Mutating a helical minibinder against a YbhB/YbcL family protein

The starting design was a 72-residue minibinder that laid two helices against a YbhB/YbcL family Raf kinase inhibitor-like protein from Alphaproteobacteria. None of these binders was made or assayed, so all structures and binding effects are predictions.

Target sequence: MRWTGKPRDSGGCHHAAMSDAFGDNEAVPVKFTKDGYNTSPPFSWGGLPDGTRELALVFEGVTPATHEPWVHWLVYKIPADAEDLPSGFKHAREPEEPMHVLQGSNGLGNVGYDGPSGTVGRTYRYRIRLFALDRAMDLEPGLDWKTFERAIKGHVLDQAELHARYERPG

Starting binder: MTEKEKLKLYRKTAKKLAKALKERDEKHSKGFKHEAEIYKEDADYLDQILADALSDTKDEEVKKEIEEVLNQ

Computed backbone of the complex, before any changes:
Amino acid sequence: MRWTGKPRDSGGCHHAAMSDAFGDNEAVPVKFTKDGYNTSPPFSWGGLPDGTRELALVFEGVTPATHEPWVHWLVYKIPADAEDLPSGFKHAREPEEPMHVLQGSNGLGNVGYDGPSGTVGRTYRYRIRLFALDRAMDLEPGLDWKTFERAIKGHVLDQAELHARYERPG
Amino acid sequence: MTEKEKLKLYRKTAKKLAKALKERDEKHSKGFKHEAEIYKEDADYLDQILADALSDTKDEEVKKEIEEVLNQ
């Protein structure tokens, strides 16, 4: 599936981030939330910049009025020749399955994916960012977002965004 | 994270939640209902994050301090 939400006049951003589980600005299915099985969702991409050596992905909550984003998942050292990130990563620093990657610590300080949760009748908003990096980063697993973001500064060729929401099924 | 670092983080989040609730109430009382709704949505998110954090922690002092901040 191609990303059709490309920024308006930006001829510079050509890669896209997608999910087979939900469309842009659509609801995260309950199986990928703490109200279900808390399984990490699948993602895919296309159109990576020339020179991309690694990818990284952050799944975060959006708080536009208070500016307090929260990290639900940080995953990095994703191979540049991969076309997707499968669902179902275990809570390990360096899982071998479903793919060999590194995982960072989430907002609770735990390693791996910690999905949305909610109260019936409320809507929660999320942003997934996919970073194309110009080199293989020599980073430890388990980094928090702030440390990871500093480490990749100056090495991001491009990034793509995917937006999602969650409403707990009633 | 250590328990001390978690406490610092949760105190920050709780203060942001308290501020969002205050802003929501002030905007609502002045008739700015759309603005009040934006703060309510942020507060709903932060409230859920703190609920998850409290479920993750076993430290009763951390729980008590967050509740005190929310009651200001």

The binder's second helix supplied most of the interface. Its Tyr45 sat among target Gly61, Thr63, Trp70, Tyr124 and Tyr126, while its Asp42 hydrogen-bonded to the target loop at Ala65 and Thr66. From the first helix, binder Leu9 reached target Trp70, and binder Lys12 and Lys16 met target Glu68. Each design was built on the best binder so far, called the template, and compared with it.

1. Leu9Glu + Tyr45Trp replaced two binder residues that leaned on target Trp70, the tyrosine also hydrogen-bonding to target His72. The pair was predicted to be harmful. The binder shifted, Glu9 found no steady partner, and Trp45 lay against target Thr63, Pro64 and His67. The larger ring may not have fitted the tyrosine's site.

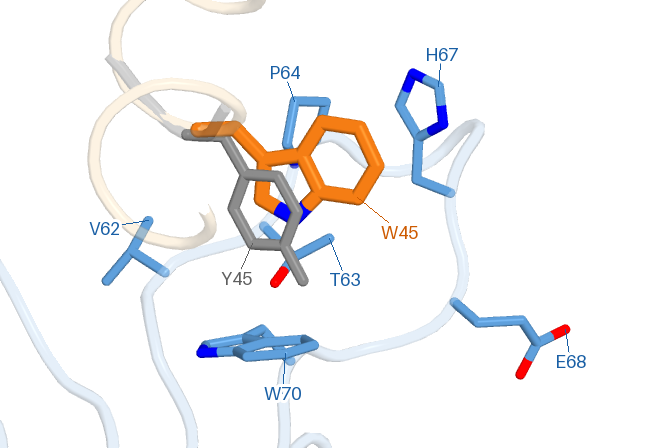
Tyr45Trp near target Thr63, Pro64, His67 and Trp70, with the old binder overlaid on the new pose, the old side chain gray, the new one orange and target residues blue. In every panel, a dashed line is a polar contact in that particular model; the text counts only contacts that most of the models share.

2. Asp44Asn + Leu46Asn changed an aspartate salt-bridged to target Arg122 and a leucine that grazed target Thr66. This was expected to reduce affinity. Neither asparagine held a contact, and the binder moved. Losing the charge could explain it, as could asparagine's poor fit to a helix.

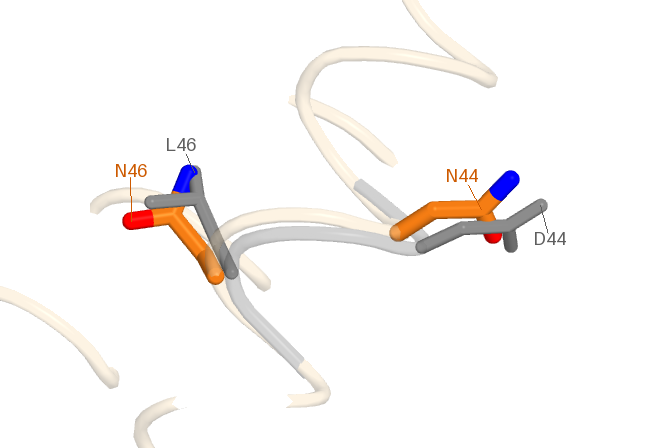
Asp44Asn + Leu46Asn, with the old binder overlaid on the new pose and no target residue near enough to draw.

3. Leu9Phe + Ile49Glu altered two aliphatic side chains resting on target Trp70. The prediction was strongly harmful, and the binder could not be placed reliably. A carboxylate would plausibly be a poor cover for the indole, though the phenylalanine may have contributed.

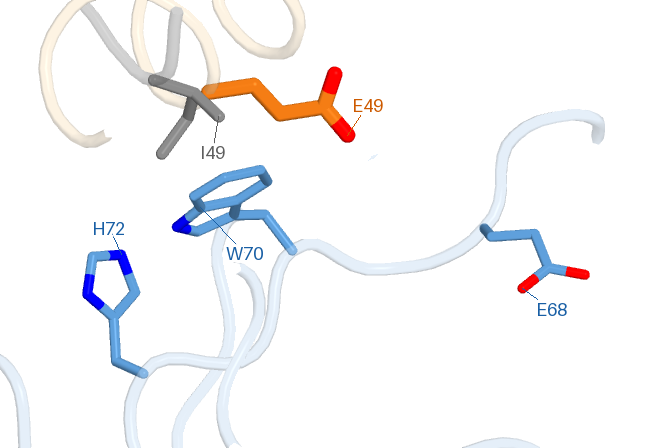
Ile49Glu with target Glu68, Trp70 and His72.

4. In Ala20His + Tyr45Ile, the alanine had only brushed target Thr66, whereas the tyrosine had filled the target's aromatic site. Affinity was expected to fall sharply. No dependable pose emerged, but isoleucine has neither the ring nor the hydroxyl of tyrosine, making it the likelier cause.

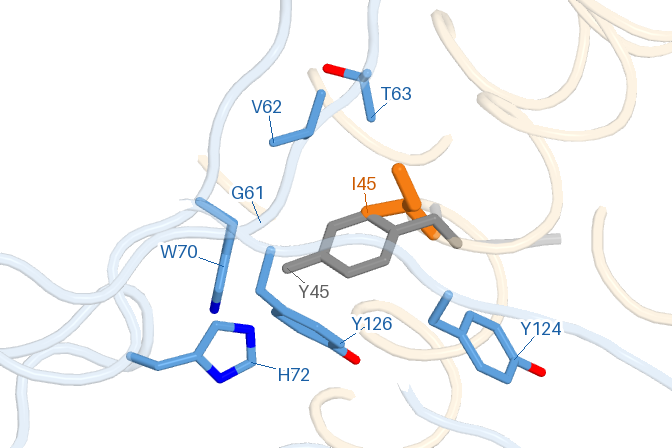
Tyr45Ile, overlaid on the earlier pose, among target Trp70, His72, Tyr124 and Tyr126.

5. Lys4Glu + Thr13Val replaced a lysine with no steady target contact and a threonine at the edge of target Trp70. The pair was predicted to be helpful. Val13 packed against that tryptophan, while binder Leu9 gained target Leu108 and binder Glu41 gained target Pro64. Trading a hydroxyl for a methyl probably suited the indole, although the mutations were not tried separately. Both entered the template.

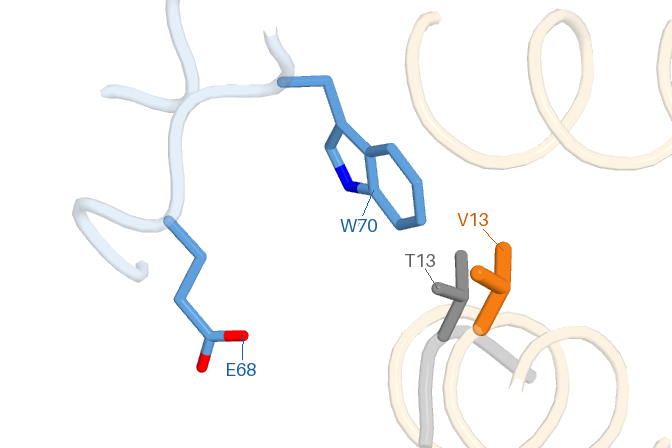
Thr13Val beside target Glu68 and Trp70.

6. Leu9Phe + Gln48Gly changed the leucine on target Trp70 and Leu108 and a glutamine hydrogen-bonded to target Ser117 and Thr119. A large reduction in affinity was expected. Phe9 kept the leucine's partners and added target Gly107, but Gly48 hardly reached the target. Glycine gave up the hydrogen bonds and may also have loosened the helix.

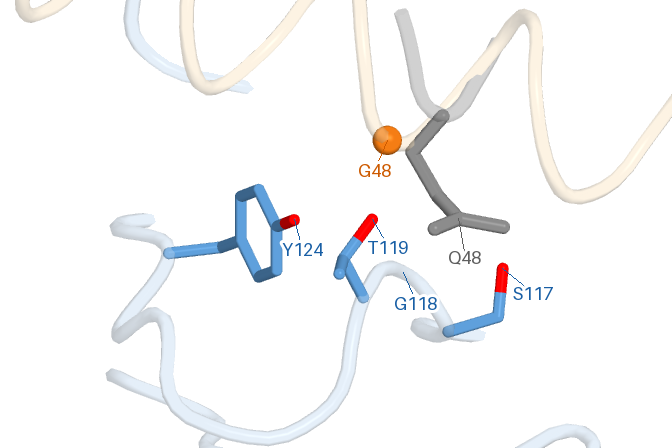
Gln48Gly with target Ser117, Gly118, Thr119 and Tyr124.

7. Lys16Asp + Tyr39Phe replaced a lysine salt-bridged to target Glu68 and a tyrosine touching target Ala65. This design was predicted to be very harmful. Neither new residue kept a steady contact, and binder Val13 came away from target Trp70. Repulsion between the aspartate and target Glu68 was a reasonable suspect.

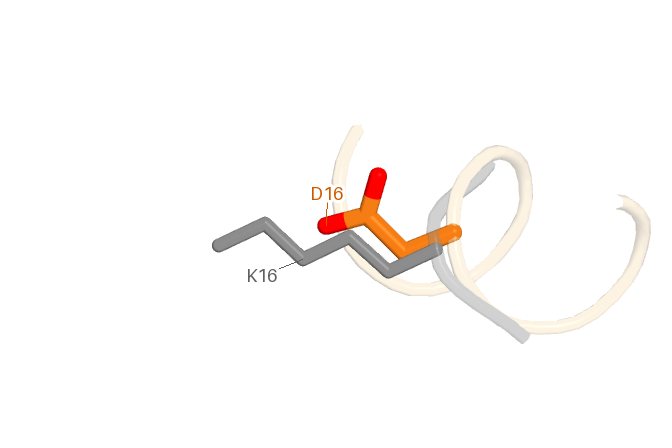
Lys16Asp, with the old binder overlaid on the new pose and no target residue within drawing range.

8. Ile38Met + Gln48His altered the isoleucine on target Pro64 and Ala65 and the glutamine bonded to target Ser117 and Thr119. It was expected to reduce affinity greatly. Met38 kept the same partners, while His48 bonded to target Ser117 but not Thr119, and binder Leu9 left target Trp70. Perhaps the rigid ring could not reproduce glutamine's fit along that loop.

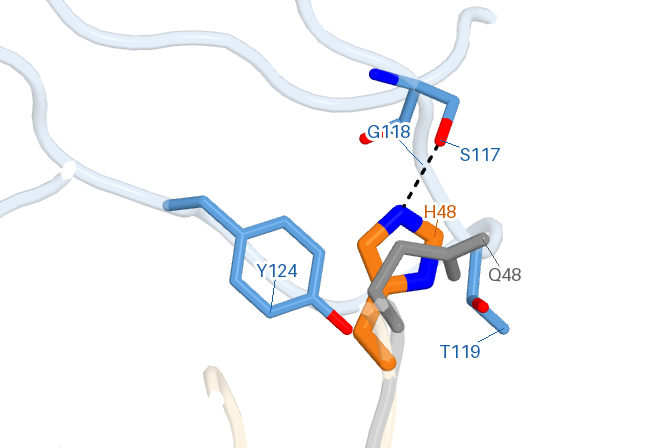
Gln48His beside target Ser117, Gly118, Thr119 and Tyr124.

9. Leu9Glu + Asp42Val replaced the leucine on target Trp70 and Leu108 and the aspartate bonded to the backbone of target Ala65 and Thr66. The predicted effect was severely harmful, with no trustworthy pose. Valine's side chain cannot accept hydrogen bonds, and glutamate brought charge to a hydrophobic patch, so either could have been responsible.

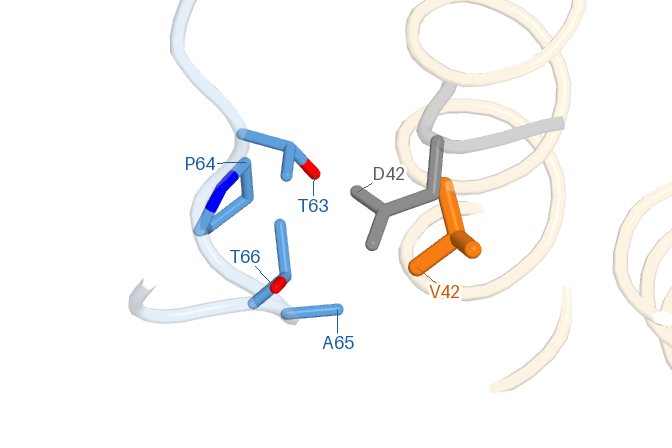
Asp42Val with target Thr63, Pro64, Ala65 and Thr66.

10. Asp44Tyr + Tyr45Phe changed the binder's partners for target Arg122 and His72, respectively. Reduced affinity was expected. Tyr44 lay against the arginine without a salt bridge, and Phe45 kept the tyrosine's packing without its hydrogen bond. Since packing at both positions survived, the lost polar interactions probably mattered.

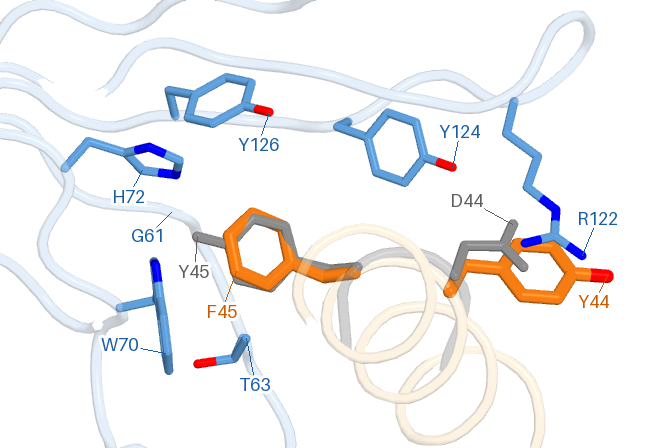
Asp44Tyr + Tyr45Phe among target Trp70, His72, Arg122, Tyr124 and Tyr126.

11. Lys16Arg + Asp52Pro replaced the lysine paired with target Glu68 and an aspartate that engaged target Lys34 and Ser117. The combination was predicted to be harmful. Arg16 kept the salt bridge and added a bond to the glutamate's backbone, but Pro52 made no lasting contact. Proline, which also strains a helix, seemed the more likely cause.

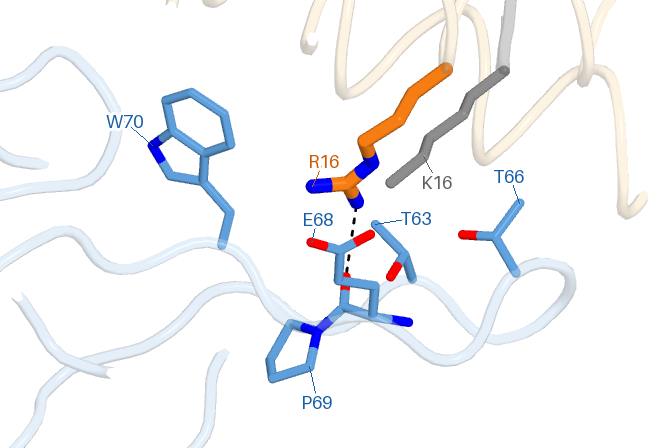
Lys16Arg near target Thr66, Glu68, Pro69 and Trp70.

12. Lys16Met + Asp44Tyr changed the residues salt-bridged to target Glu68 and Arg122. Affinity was expected to drop steeply. Met16 only skimmed the glutamate, and Tyr44 rested on the arginine with no charge to offer. Giving up both salt bridges may explain why this fared worse than design 10, which shared Asp44Tyr.

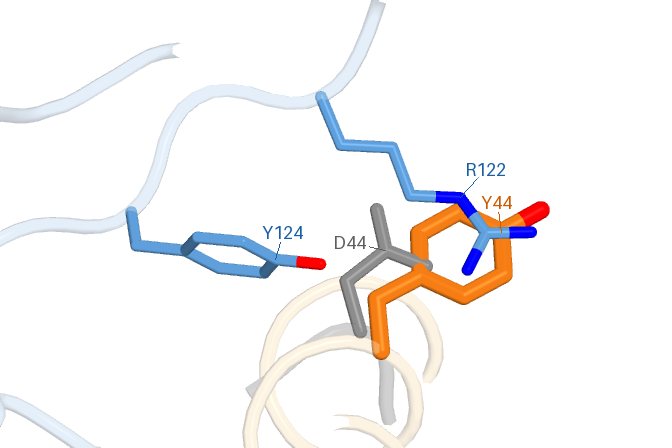
Asp44Tyr with target Arg122 and Tyr124.

13. Leu9Tyr + Ala53Leu enlarged the leucine on target Trp70 and Leu108 and an alanine just within reach of the latter. This was predicted to be highly harmful. Tyr9 kept only the tryptophan, while Leu53 touched both target residues. Crowding was possible, but the contacts did not explain so large a loss.

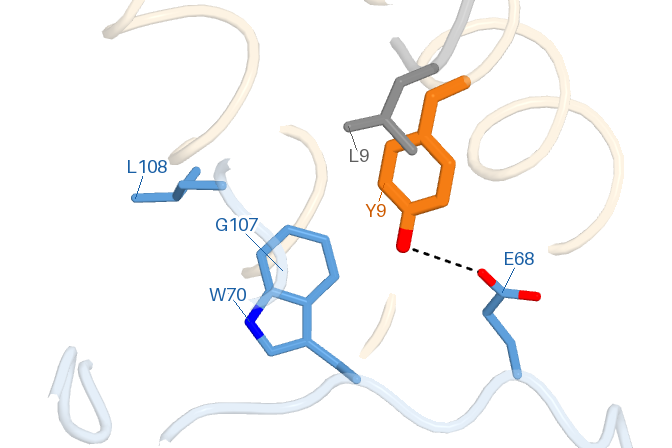
Leu9Tyr near target Trp70, Gly107 and Leu108.

14. Leu9Met + Asp42Ile replaced the same leucine and the aspartate that gripped target Ala65 and Thr66. The pair was expected to reduce affinity drastically, and the binder's placement was uncertain. Methionine is a fairly mild substitute for leucine, so the resemblance to design 9 pointed toward the loss of the aspartate's hydrogen bonds.

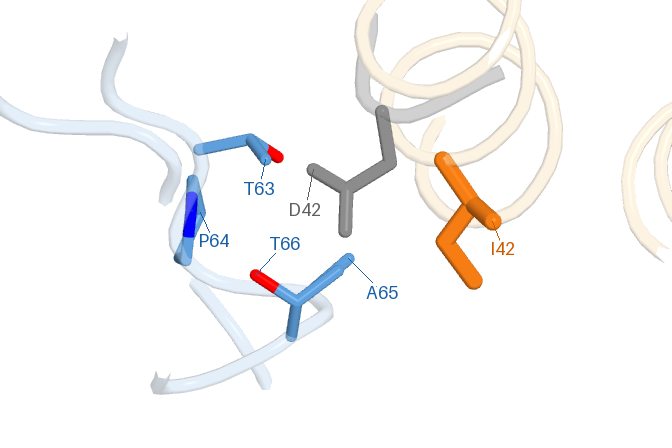
Asp42Ile beside target Thr63, Pro64, Ala65 and Thr66.

15. Ile38Leu + Asp56Glu changed the isoleucine on target Pro64 and Ala65 and an aspartate with no steady contact in the template. Together they were expected to enhance affinity. Leu38 kept the same partners, and Glu56 hydrogen-bonded to target Asn110 despite the like charge of target Asp114 nearby. The longer reach may have helped, as may the greater helix preference of both new residues. This design became the template.

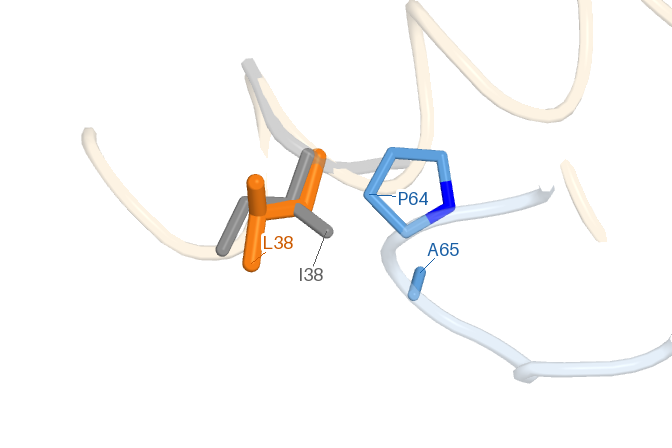
Ile38Leu with target Pro64 and Ala65.

16. Leu38Ile + Glu41Tyr restored isoleucine beside target Pro64 and Ala65 and replaced a glutamate that touched the proline and paired with target Arg125. The change was predicted to be harmful. Tyr41 packed on target Pro64, Arg122 and Tyr124 and bonded to the backbone of target Arg125. However, the glutamate's salt bridge disappeared, as did those from binder Asp47 to target Arg122 and binder Asp52 to target Lys34. The added packing apparently did not compensate.

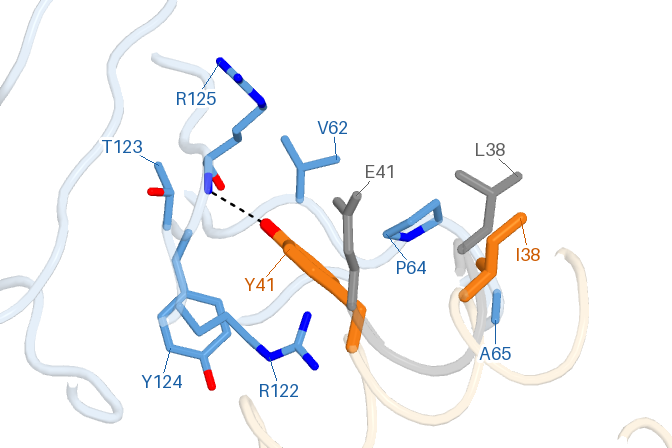
Leu38Ile + Glu41Tyr among target Pro64, Ala65, Arg122, Tyr124 and Arg125.

17. Leu9Phe + Glu41Ile altered the leucine on target Trp70 and Leu108 and the glutamate paired with target Arg125. A large loss of affinity was expected. Phe9 lay on target Leu108 and Gly109, off the tryptophan, and Ile41 kept only target Pro64. The same salt bridges vanished as in design 16, probably adding to the cost of the displaced ring.

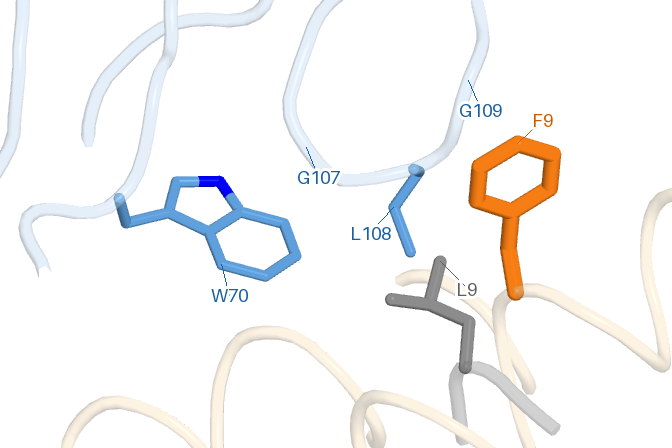
Leu9Phe near target Trp70, Gly107, Leu108 and Gly109.

18. Leu9Phe + Leu38Ile changed one leucine on target Trp70 and Leu108 and another on target Pro64 and Ala65. The result was predicted to be very harmful. Ile38 kept its partners, but Phe9 merely grazed target Gly107. Isoleucine had served in earlier templates, so the phenylalanine was the stronger suspect.

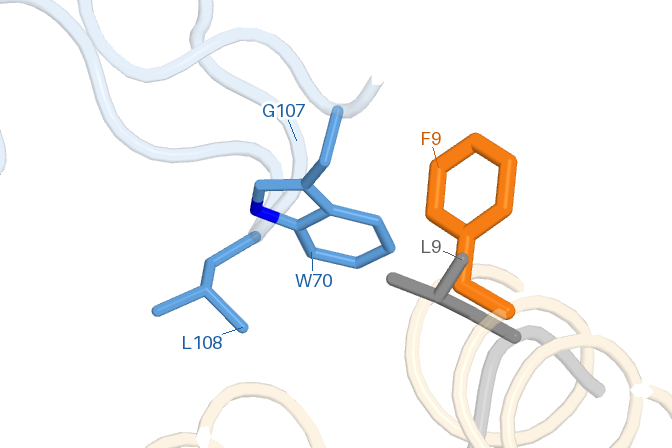
Leu9Phe with target Trp70, Gly107 and Leu108.

The best binder overall was design 15, carrying Lys4Glu + Thr13Val + Ile38Leu + Asp56Glu. It was predicted to bind better than the start, and its interface was modelled with confidence.

Final binder: MTEEEKLKLYRKVAKKLAKALKERDEKHSKGFKHEAELYKEDADYLDQILADALSETKDEEVKKEIEEVLNQ

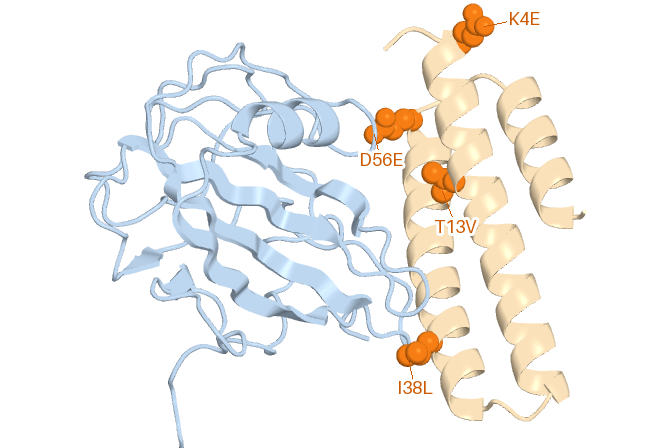
The final complex, with the target pale blue, the binder pale orange and side chains that differ from the start as orange spheres.

The predictions favored a binder anchored by its second helix. There, Tyr45 sat among the target's aromatic residues and bonded to its His72, Asp42 held the target backbone at Ala65 and Thr66, and Gln48 bonded to target Ser117 and Thr119. Around target Trp70, they favored modest aliphatic side chains, namely binder Leu9, Val13 and Ile49. Binder Leu38 on target Pro64 and Ala65 and binder Glu56 on target Asn110 were favored as a pair.

Around this core, the preferred designs matched the target's charges, with binder Lys16 facing target Glu68 and acidic residues at binder positions 41, 44, 47 and 52 facing target Arg125, Arg122 and Lys34. The predictions argued against aromatic or charged residues at position 9, branched hydrophobic ones at 42, any tested replacement of Tyr45, glycine or proline in the second helix, and trading salt bridges for packing. Because every design carried two mutations, these preferences for single positions remain inferences.